# Fitting a helical minibinder to a bacterial multidrug transporter

The target, listed as a bacterial multidrug transporter and possibly just one domain of it: MTKMLVHVHTGPQDPTKATLAFLVAATAAEEEDVSVFLAGDAVHLFAPETIASLEGQGTGRLRDHLQRIEKAGGTYYLSGKSAAARGYDDSILAERPASFAMPDVLVRLAREADCVLCY

The starting design, an 85-residue minibinder: HDHDDDDDDEEEFQEYIQRLDRMMKRFISLMEEGRSDLQQLRNILKFIRRNLEELYEEFGPEYEDEYQELYDRFEELEEMFEEKQ

Predicted structure:
């Protein structure tokens, strides 16, 4: 099965680009092994109020994309440094298939992926 | 009844089973890599358990044998996780 990495830096200040990243990840997860790595302002996308409300122009709702990804077996990584810098602790992971990760994990995921998409 | 017909229910059930199967296989793959954060592995197991409970609530009596097979596989994953700790 093809491995795909979706690397997301865009936060909720750009709802269309942020939700597009997750729309693409959700679509790919139906056929591929998808990992999503959130860094920088993108870690805000996991905040419960953002998940509940974020919608892009023609790119759907964040909460719907997360549901599709998770049911398809996709997994998430949030930059531990980015999360700490923004005041999040591990409660932001909820019980999603997610963990905090450092840059070494991102580099490994990218090296092992057949395709890397960045948003 | 609350659902349209049996063909739609069967197709929906099979898609759901396939998606759960993917997450269980993802868990095994991450366990075998040996580099995965225990937090992620534990959260995957919690996700699988929740989805098995929801699947049973939606379809369980009609698909009891399929559900039991998935649940037995899930218990094996829990045992693998406990041995890794």
């Amino acid at each position: 099965m093809t491995k795909m990495l979706v690397h997301v830096h865009t936060g909720p200040q750009d709802p269309t680009k942020a939700t597009l990243a997750f729309l693409v990840a959700a679509t790919a997860a139906e056929e591929e092994d998808v990992s999503v790595f959130l860094a920088g302002d993108a870690v805000h996308l996991f905040a419960p109020e953002t998940i509940a409300s974020l919608e892009g122009q023609g790119t759907g709702r964040l909460r719907d994309h997360l549901q599709r990804i998770e049911k398809a077996g996709g997994t998430y990584y949030l930059s531990g440094k980015s999360a700490a810098a923004r005041g999040y602790d591990d409660s932001i992971l909820a019980e999603r298939p997610a963990s905090f990760a450092m840059p070494d994990v991102l580099v490994r995921l990218a090296r092992e992926a057949d395709c890397v998409l960045c948003y | 009844h609350d659902h349209d017909d049996d063909d739609d229910d069967e197709e929906e059930f099979q898609e759901y089973i396939q998606r759960l199967d993917r997450m269980m296989k993802r868990f095994i793959s991450l366990m075998e890599e040996g580099r995965s954060d225990l937090q992620q592995l534990r959260n995957i197991l919690k996700f699988i358990r929740r989805n098995l409970e929801e699947l049973y609530e939606e379809f369980g009596p009609e698909y009891e044998d399929e559900y039991q097979e998935l649940y037995d596989r899930f218990e094996e994953l829990e045992e693998m996780f406990e041995e890794k700790q």

The site on the target spans a helical stretch from Glu70 to Ala72, a loop at Gly73 and Gly74, and strands that include Val34, Ser35, Thr75 to Tyr77 and Ala98 to Phe100. Another loop presents Glu95 to Pro97, and further helices contribute Leu93, Arg108 and Glu112. The binder meets this surface with two helices and the loop between them.

All structures and binding outcomes here come from computation, not experiment. Each variant makes one edit to the current lead, the best design so far, and is compared with it.

## The binder's second helix

N51Q, in the second helix, gives a predicted loss. Neither the original Asn51 nor the longer glutamine keeps a steady contact with the target, so the contacts don't explain the result. The starting design remains the current lead.

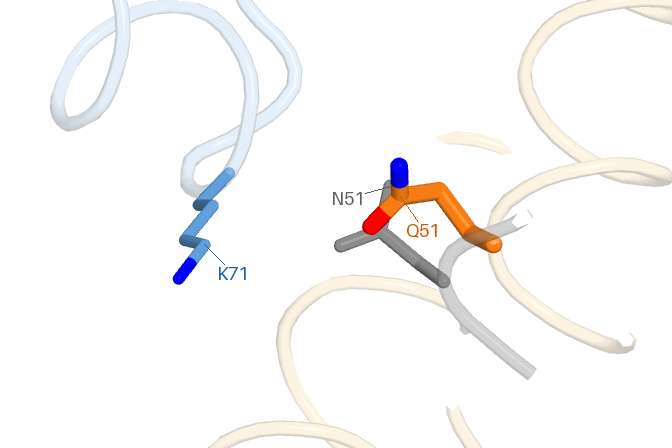
The N51Q edit near target Lys71, with the old side chain in gray, the new one in orange and target residues in blue. Throughout, dashed lines are the polar contacts of just the one model drawn; the text goes by what most predictions agree on, which may be fewer bonds.

F47Y leaves predicted binding about the same. The binder's Phe47 lies against target Glu70 and Pro97, and tyrosine does likewise. The aromatic ring is preserved and the added hydroxyl finds no new partner, which plausibly accounts for the tie. Phenylalanine stays.

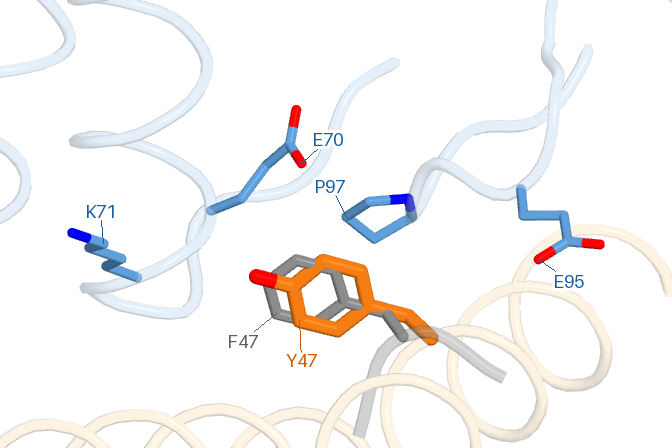
F47Y with target Glu70, Lys71, Glu95 and Pro97.

With N43Y, the predicted effect is strongly negative. The binder's Asn43 makes a hydrogen bond to the backbone of target Ala98, and with tyrosine in its place the complex cannot be modelled reliably. A short amide is well suited to pairing with exposed backbone, while a large ring probably can't fit at the same distance.

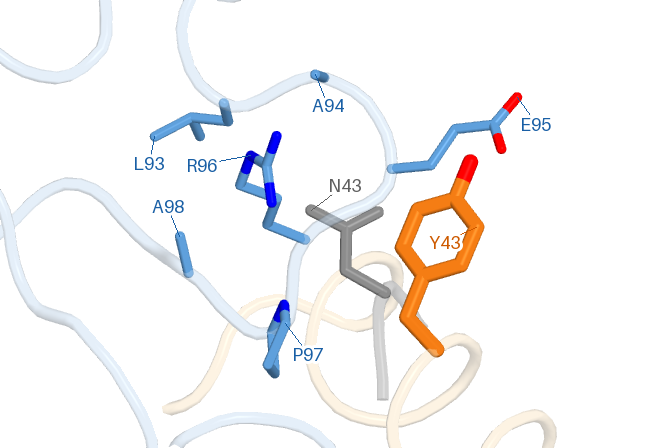
N43Y beside the target stretch from Leu93 to Ala98.

K46R is predicted to diminish binding. The binder's Lys46 rests against target Glu95, whereas the arginine variant has no dependable placement on the target. Both side chains are positive, so charge alone cannot be the reason, and the cause remains unclear.

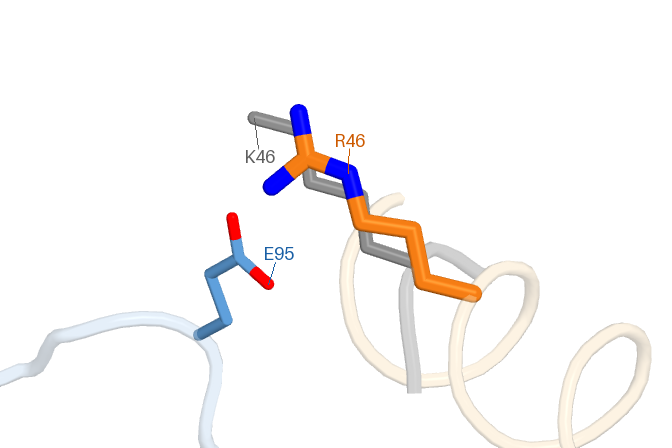
K46R and target Glu95.

Q39K also comes out behind in the prediction. Near the start of the second helix, Gln39 touches target Leu93; with lysine, the binding arrangement becomes uncertain. A full charge may be harder to accommodate beside that hydrophobic side chain than a neutral amide. None of these edits is carried forward.

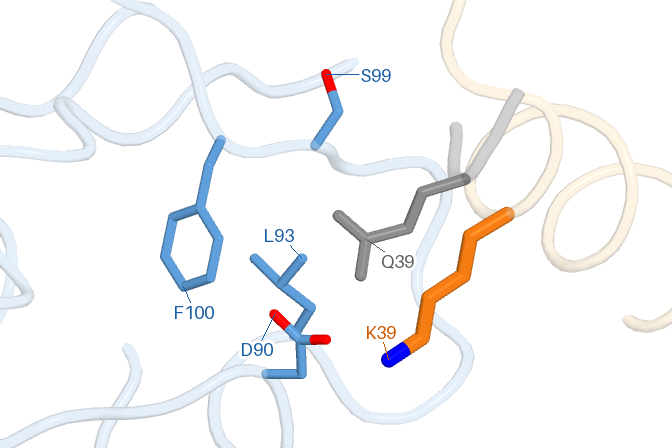
Q39K with target Asp90, Leu93, Ser99 and Phe100.

## Around target Glu70 to Gly73, and the binder's loop

R19Q, in the first helix, makes no real difference to the prediction. Glutamine leans on target Lys71 as Arg19 does, although the binder's Met23 loses touch with target Pro97. Removing a positive charge next to a lysine might seem helpful, but no net benefit appears, and Arg19 stays.

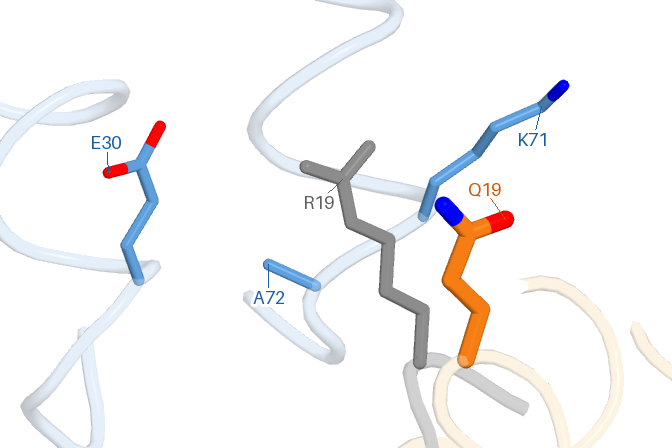
R19Q with target Glu30, Lys71 and Ala72.

F47D brings a predicted loss. Where the binder's phenyl ring covered target Glu70 and Pro97, there is now a short acid, and the model no longer settles on a binding position. Aspartate offers little nonpolar surface to the proline and may also be repelled by the glutamate.

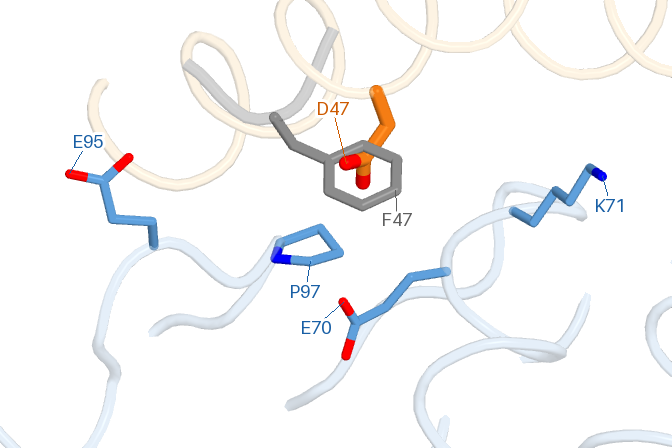
F47D with target Glu70, Lys71, Glu95 and Pro97.

For R22W, the predicted loss is large. Arg22, on the binder's first helix, sits against target Ala72, and the tryptophan variant yields no trustworthy complex. Arginine is long but can bend away from a surface; a rigid double ring probably needs more room than this spot offers.

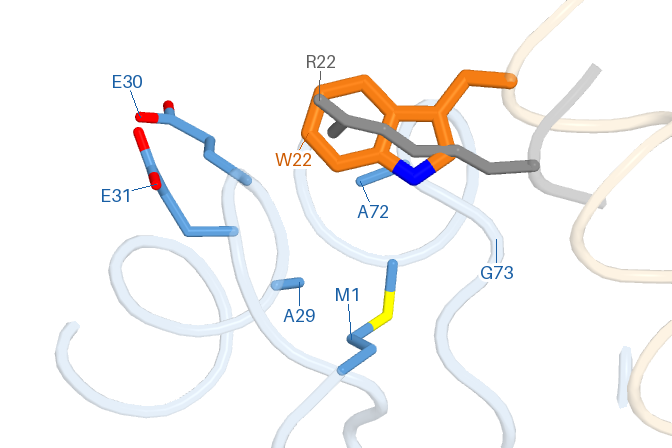
R22W with nearby target residues, including Glu30, Ala72 and Gly73.

The predicted effect of D37A is negative. Asp37 lies in the binder's connecting loop and touches target Ser99, and with alanine the docking is uncertain. Aspartate just ahead of a helix often stabilizes its first turn, so the edit could cost local structure as well as a contact.

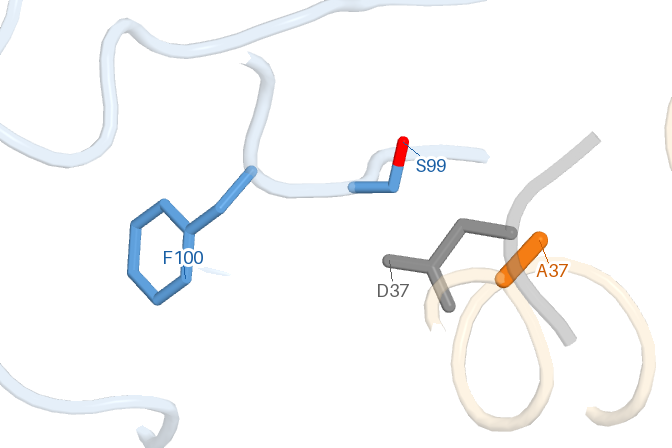
D37A beside target Ser99 and Phe100.

M23S falls far behind in the prediction. From the first helix, Met23 reaches target Glu70, Gly73 and Pro97, while the serine variant cannot be placed with any assurance. Glycine has no side chain, so a partner has to reach in to cover it. Flexible, nonpolar methionine can do that, and serine is probably too short and polar. The starting design is still the current lead.

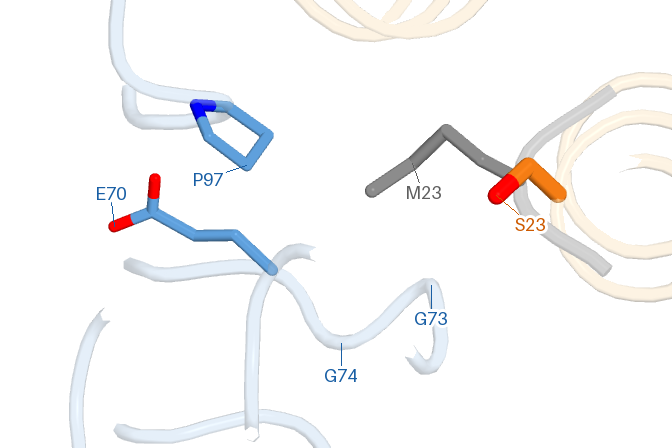
M23S with target Glu70, Gly73, Gly74 and Pro97.

## Facing the target's strands and Pro97

Q40P is predicted to weaken binding. In the second helix, Gln40 hydrogen-bonds to target Tyr77 and the backbone of Tyr76, and nestles against Tyr77, Ala98 and Ser99. The proline variant has no well-defined bound structure. Proline has little reach across the interface and constrains the binder's backbone, either of which could be responsible.

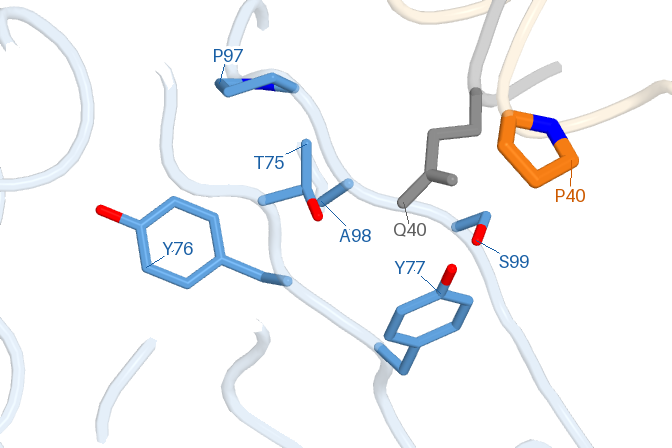
Q40P between target Thr75 to Tyr77 and Pro97 to Ser99.

N43R results in a predicted loss. The edit removes the asparagine that bonds to the backbone of target Ala98, and no reliable arrangement emerges. Arginine can donate hydrogen bonds too, but from much farther out. Taken with the tyrosine variant, this suggests that the binder needs a compact polar group here.

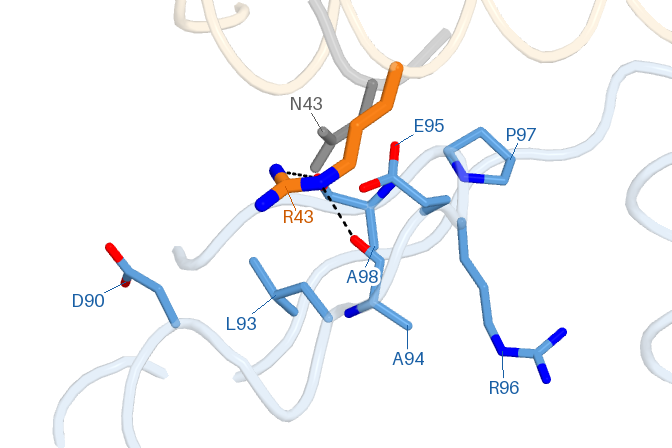
N43R with target Asp90 and the stretch from Leu93 to Ala98.

L30Q comes out behind in the prediction. Leu30, on the first helix, only grazes target Tyr77, yet glutamine leaves the modelled complex in doubt. So faint a contact explains little; the leucine may instead help hold the binder's own helices together.

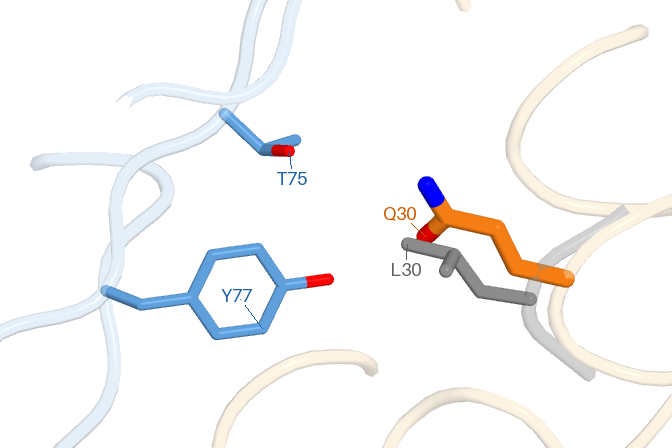
L30Q near target Thr75 and Tyr77.

I44A is predicted to diminish binding sharply. Ile44, on the second helix, presses against target Pro97, and the alanine variant finds no convincing fit. Alanine suits a helix well, so the likelier problem is the missing hydrophobic bulk over the proline ring. These edits are all set aside.

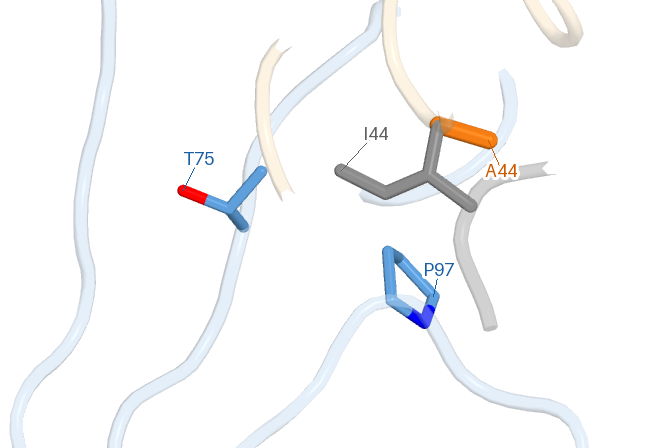
I44A with target Thr75 and Pro97.

## Both helices, from target Glu70 to Tyr77

R22N produces a large predicted gain. Asparagine keeps the contact that the binder's Arg22 had with target Ala72 and adds a hydrogen bond to the backbone of target Lys71. Backbone groups at the end of a helix often lack partners, and a short amide can supply one at close range. A preference for something small and polar would also account for the tryptophan result. R22N is carried forward, and this variant becomes the current lead.

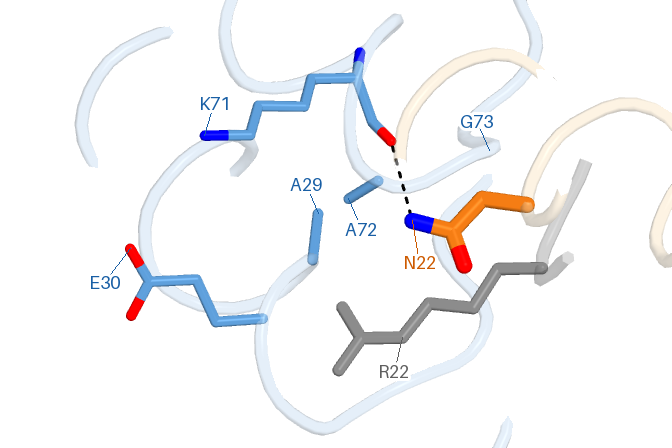
R22N with target Ala29, Glu30, Lys71, Ala72 and Gly73.

Made on that new lead, F47M has a strongly negative predicted effect. Methionine still touches target Pro97 but no longer reaches Glu70. Elsewhere, the binder's Met23 loses target Glu70 and Gly73, its Glu15 loses a salt bridge to target Lys71, and its Arg19 comes close to that lysine's like charge.

New contacts do form: a salt bridge from binder Glu33 to target Arg108, and a hydrogen bond from binder Asn43 to the backbone of target Arg96. They don't make up the difference, and the pattern suggests that the binder shifts once the ring is gone.

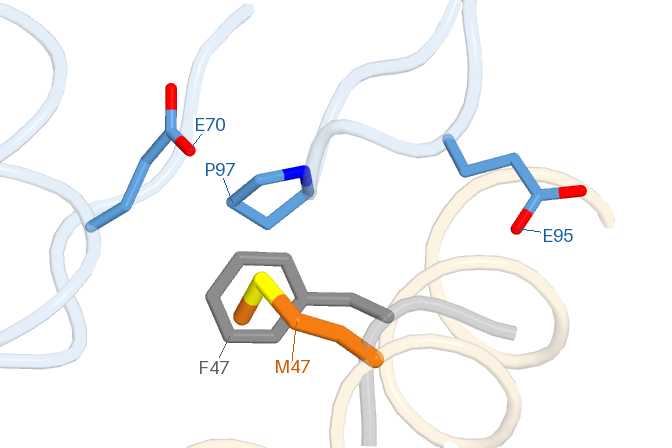
F47M with target Glu70, Glu95 and Pro97.

R26V leads to a large predicted loss. From the first helix, Arg26 lies along target Thr75 and hydrogen-bonds to Ser35, Thr75 and the backbone of Val34. Valine merely touches target Gly73, and the binder's Met23 loses contact with Glu70. Arginine's length and forked polar tip appear to tie the neighboring strands to the binder, a job that valine has neither the reach nor the chemistry for.

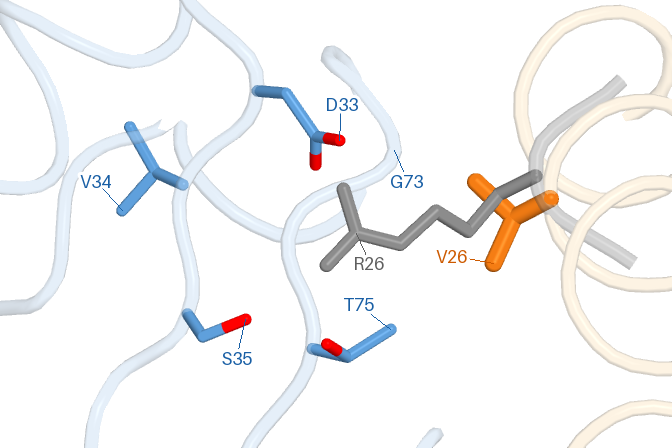
R26V with target Asp33, Val34, Ser35, Gly73 and Thr75.

F47L ends up far behind in the prediction. Like methionine, leucine keeps target Pro97 and gives up Glu70. Again the binder's Glu15 loses its salt bridge to target Lys71, and its Met23 loses Glu70 and Gly73. Of the replacements tried at position 47, only tyrosine holds level, so the aromatic ring seems to matter beyond simple hydrophobicity. The R22N design remains the current lead.

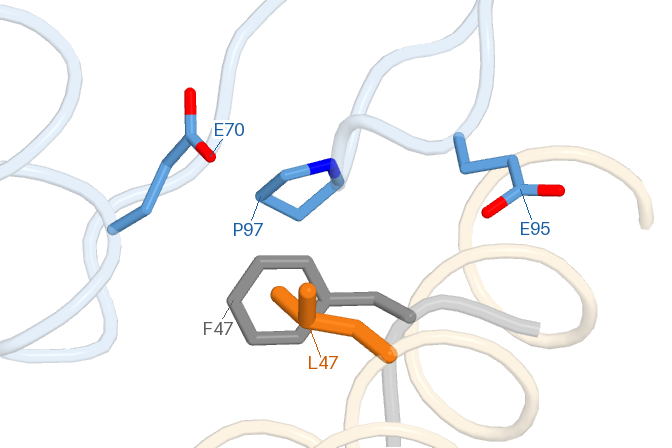
F47L with target Glu70, Glu95 and Pro97.

Q40L is predicted to boost binding. Leucine gives up the glutamine's hydrogen bonds to target Tyr77 and the Tyr76 backbone, but keeps close contact with Thr75, Tyr77, Ala98 and Ser99 and now reaches Pro97. Next door, the binder's Gln39 gains a hydrogen bond to target Ser99.

Burying a polar group costs it its bonds to water, so a snug nonpolar side chain can be the better trade. Unlike proline, leucine also combines reach with a liking for helices. Q40L is kept.

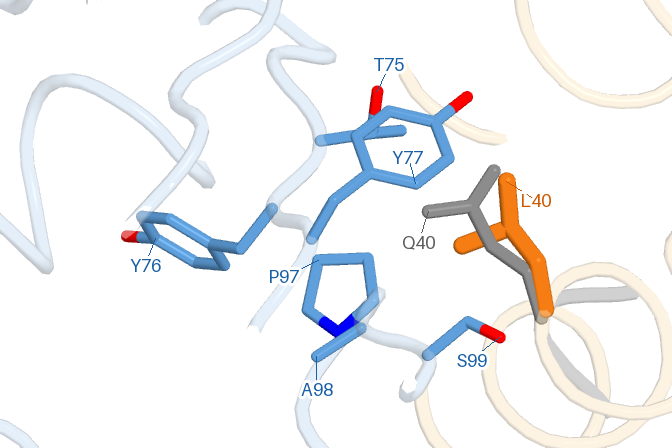
Q40L between target Thr75 to Tyr77 and Pro97 to Ser99.

## The complete interface

The best design overall carries R22N and Q40L. It comes out far ahead of the start in the prediction, and its interface is modelled with confidence.

Its sequence: HDHDDDDDDEEEFQEYIQRLDNMMKRFISLMEEGRSDLQLLRNILKFIRRNLEELYEEFGPEYEDEYQELYDRFEELEEMFEEKQ

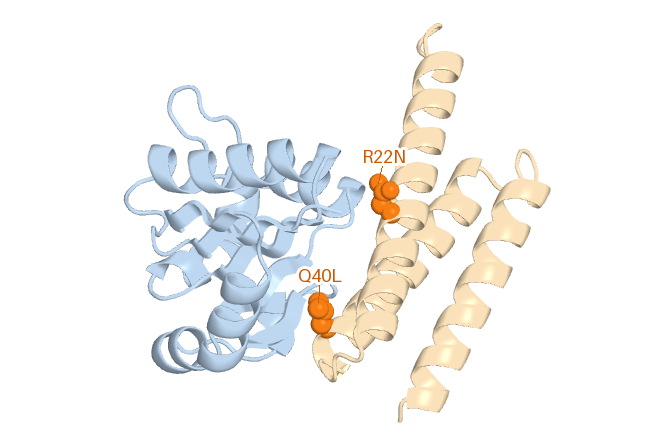
The whole final complex, with the target in pale blue, the binder in pale orange and the side chains changed by R22N and Q40L as orange spheres.

## What this target wants from a binder

The predictions favor a nonpolar cluster around target Pro97. On the binder, that means a long, flexible Met23, a leucine at position 40, the bulk of Ile44 and an aromatic ring at position 47. Phenylalanine or tyrosine there spans target Pro97 and Glu70, while methionine, leucine and aspartate are all predicted to bind less well.

Around that cluster, the models favor polar side chains of the right length: short asparagines at binder positions 22 and 43 for the backbone of target Lys71 and Ala98, and a long Arg26 for target Val34, Ser35 and Thr75. Binder Leu30, Asp37, Gln39, Lys46 and Asn51 each fare better than the one alternative tried, while position 19 accepts arginine or glutamine. Salt bridges from binder Glu15, Glu33 and Arg35 to target Lys3, Lys71 and Glu112 line the edges (Glu15 pairs with Lys71, and Glu33 with Lys3), though no edit tests them directly.

The predictions argue against bulky rings at binder positions 22 and 43, arginine at 43, proline at 40, and shrinking the side chains at 23, 26 or 44. What they favor is close nonpolar cover over the target's proline, framed by hydrogen bonds to its exposed backbone.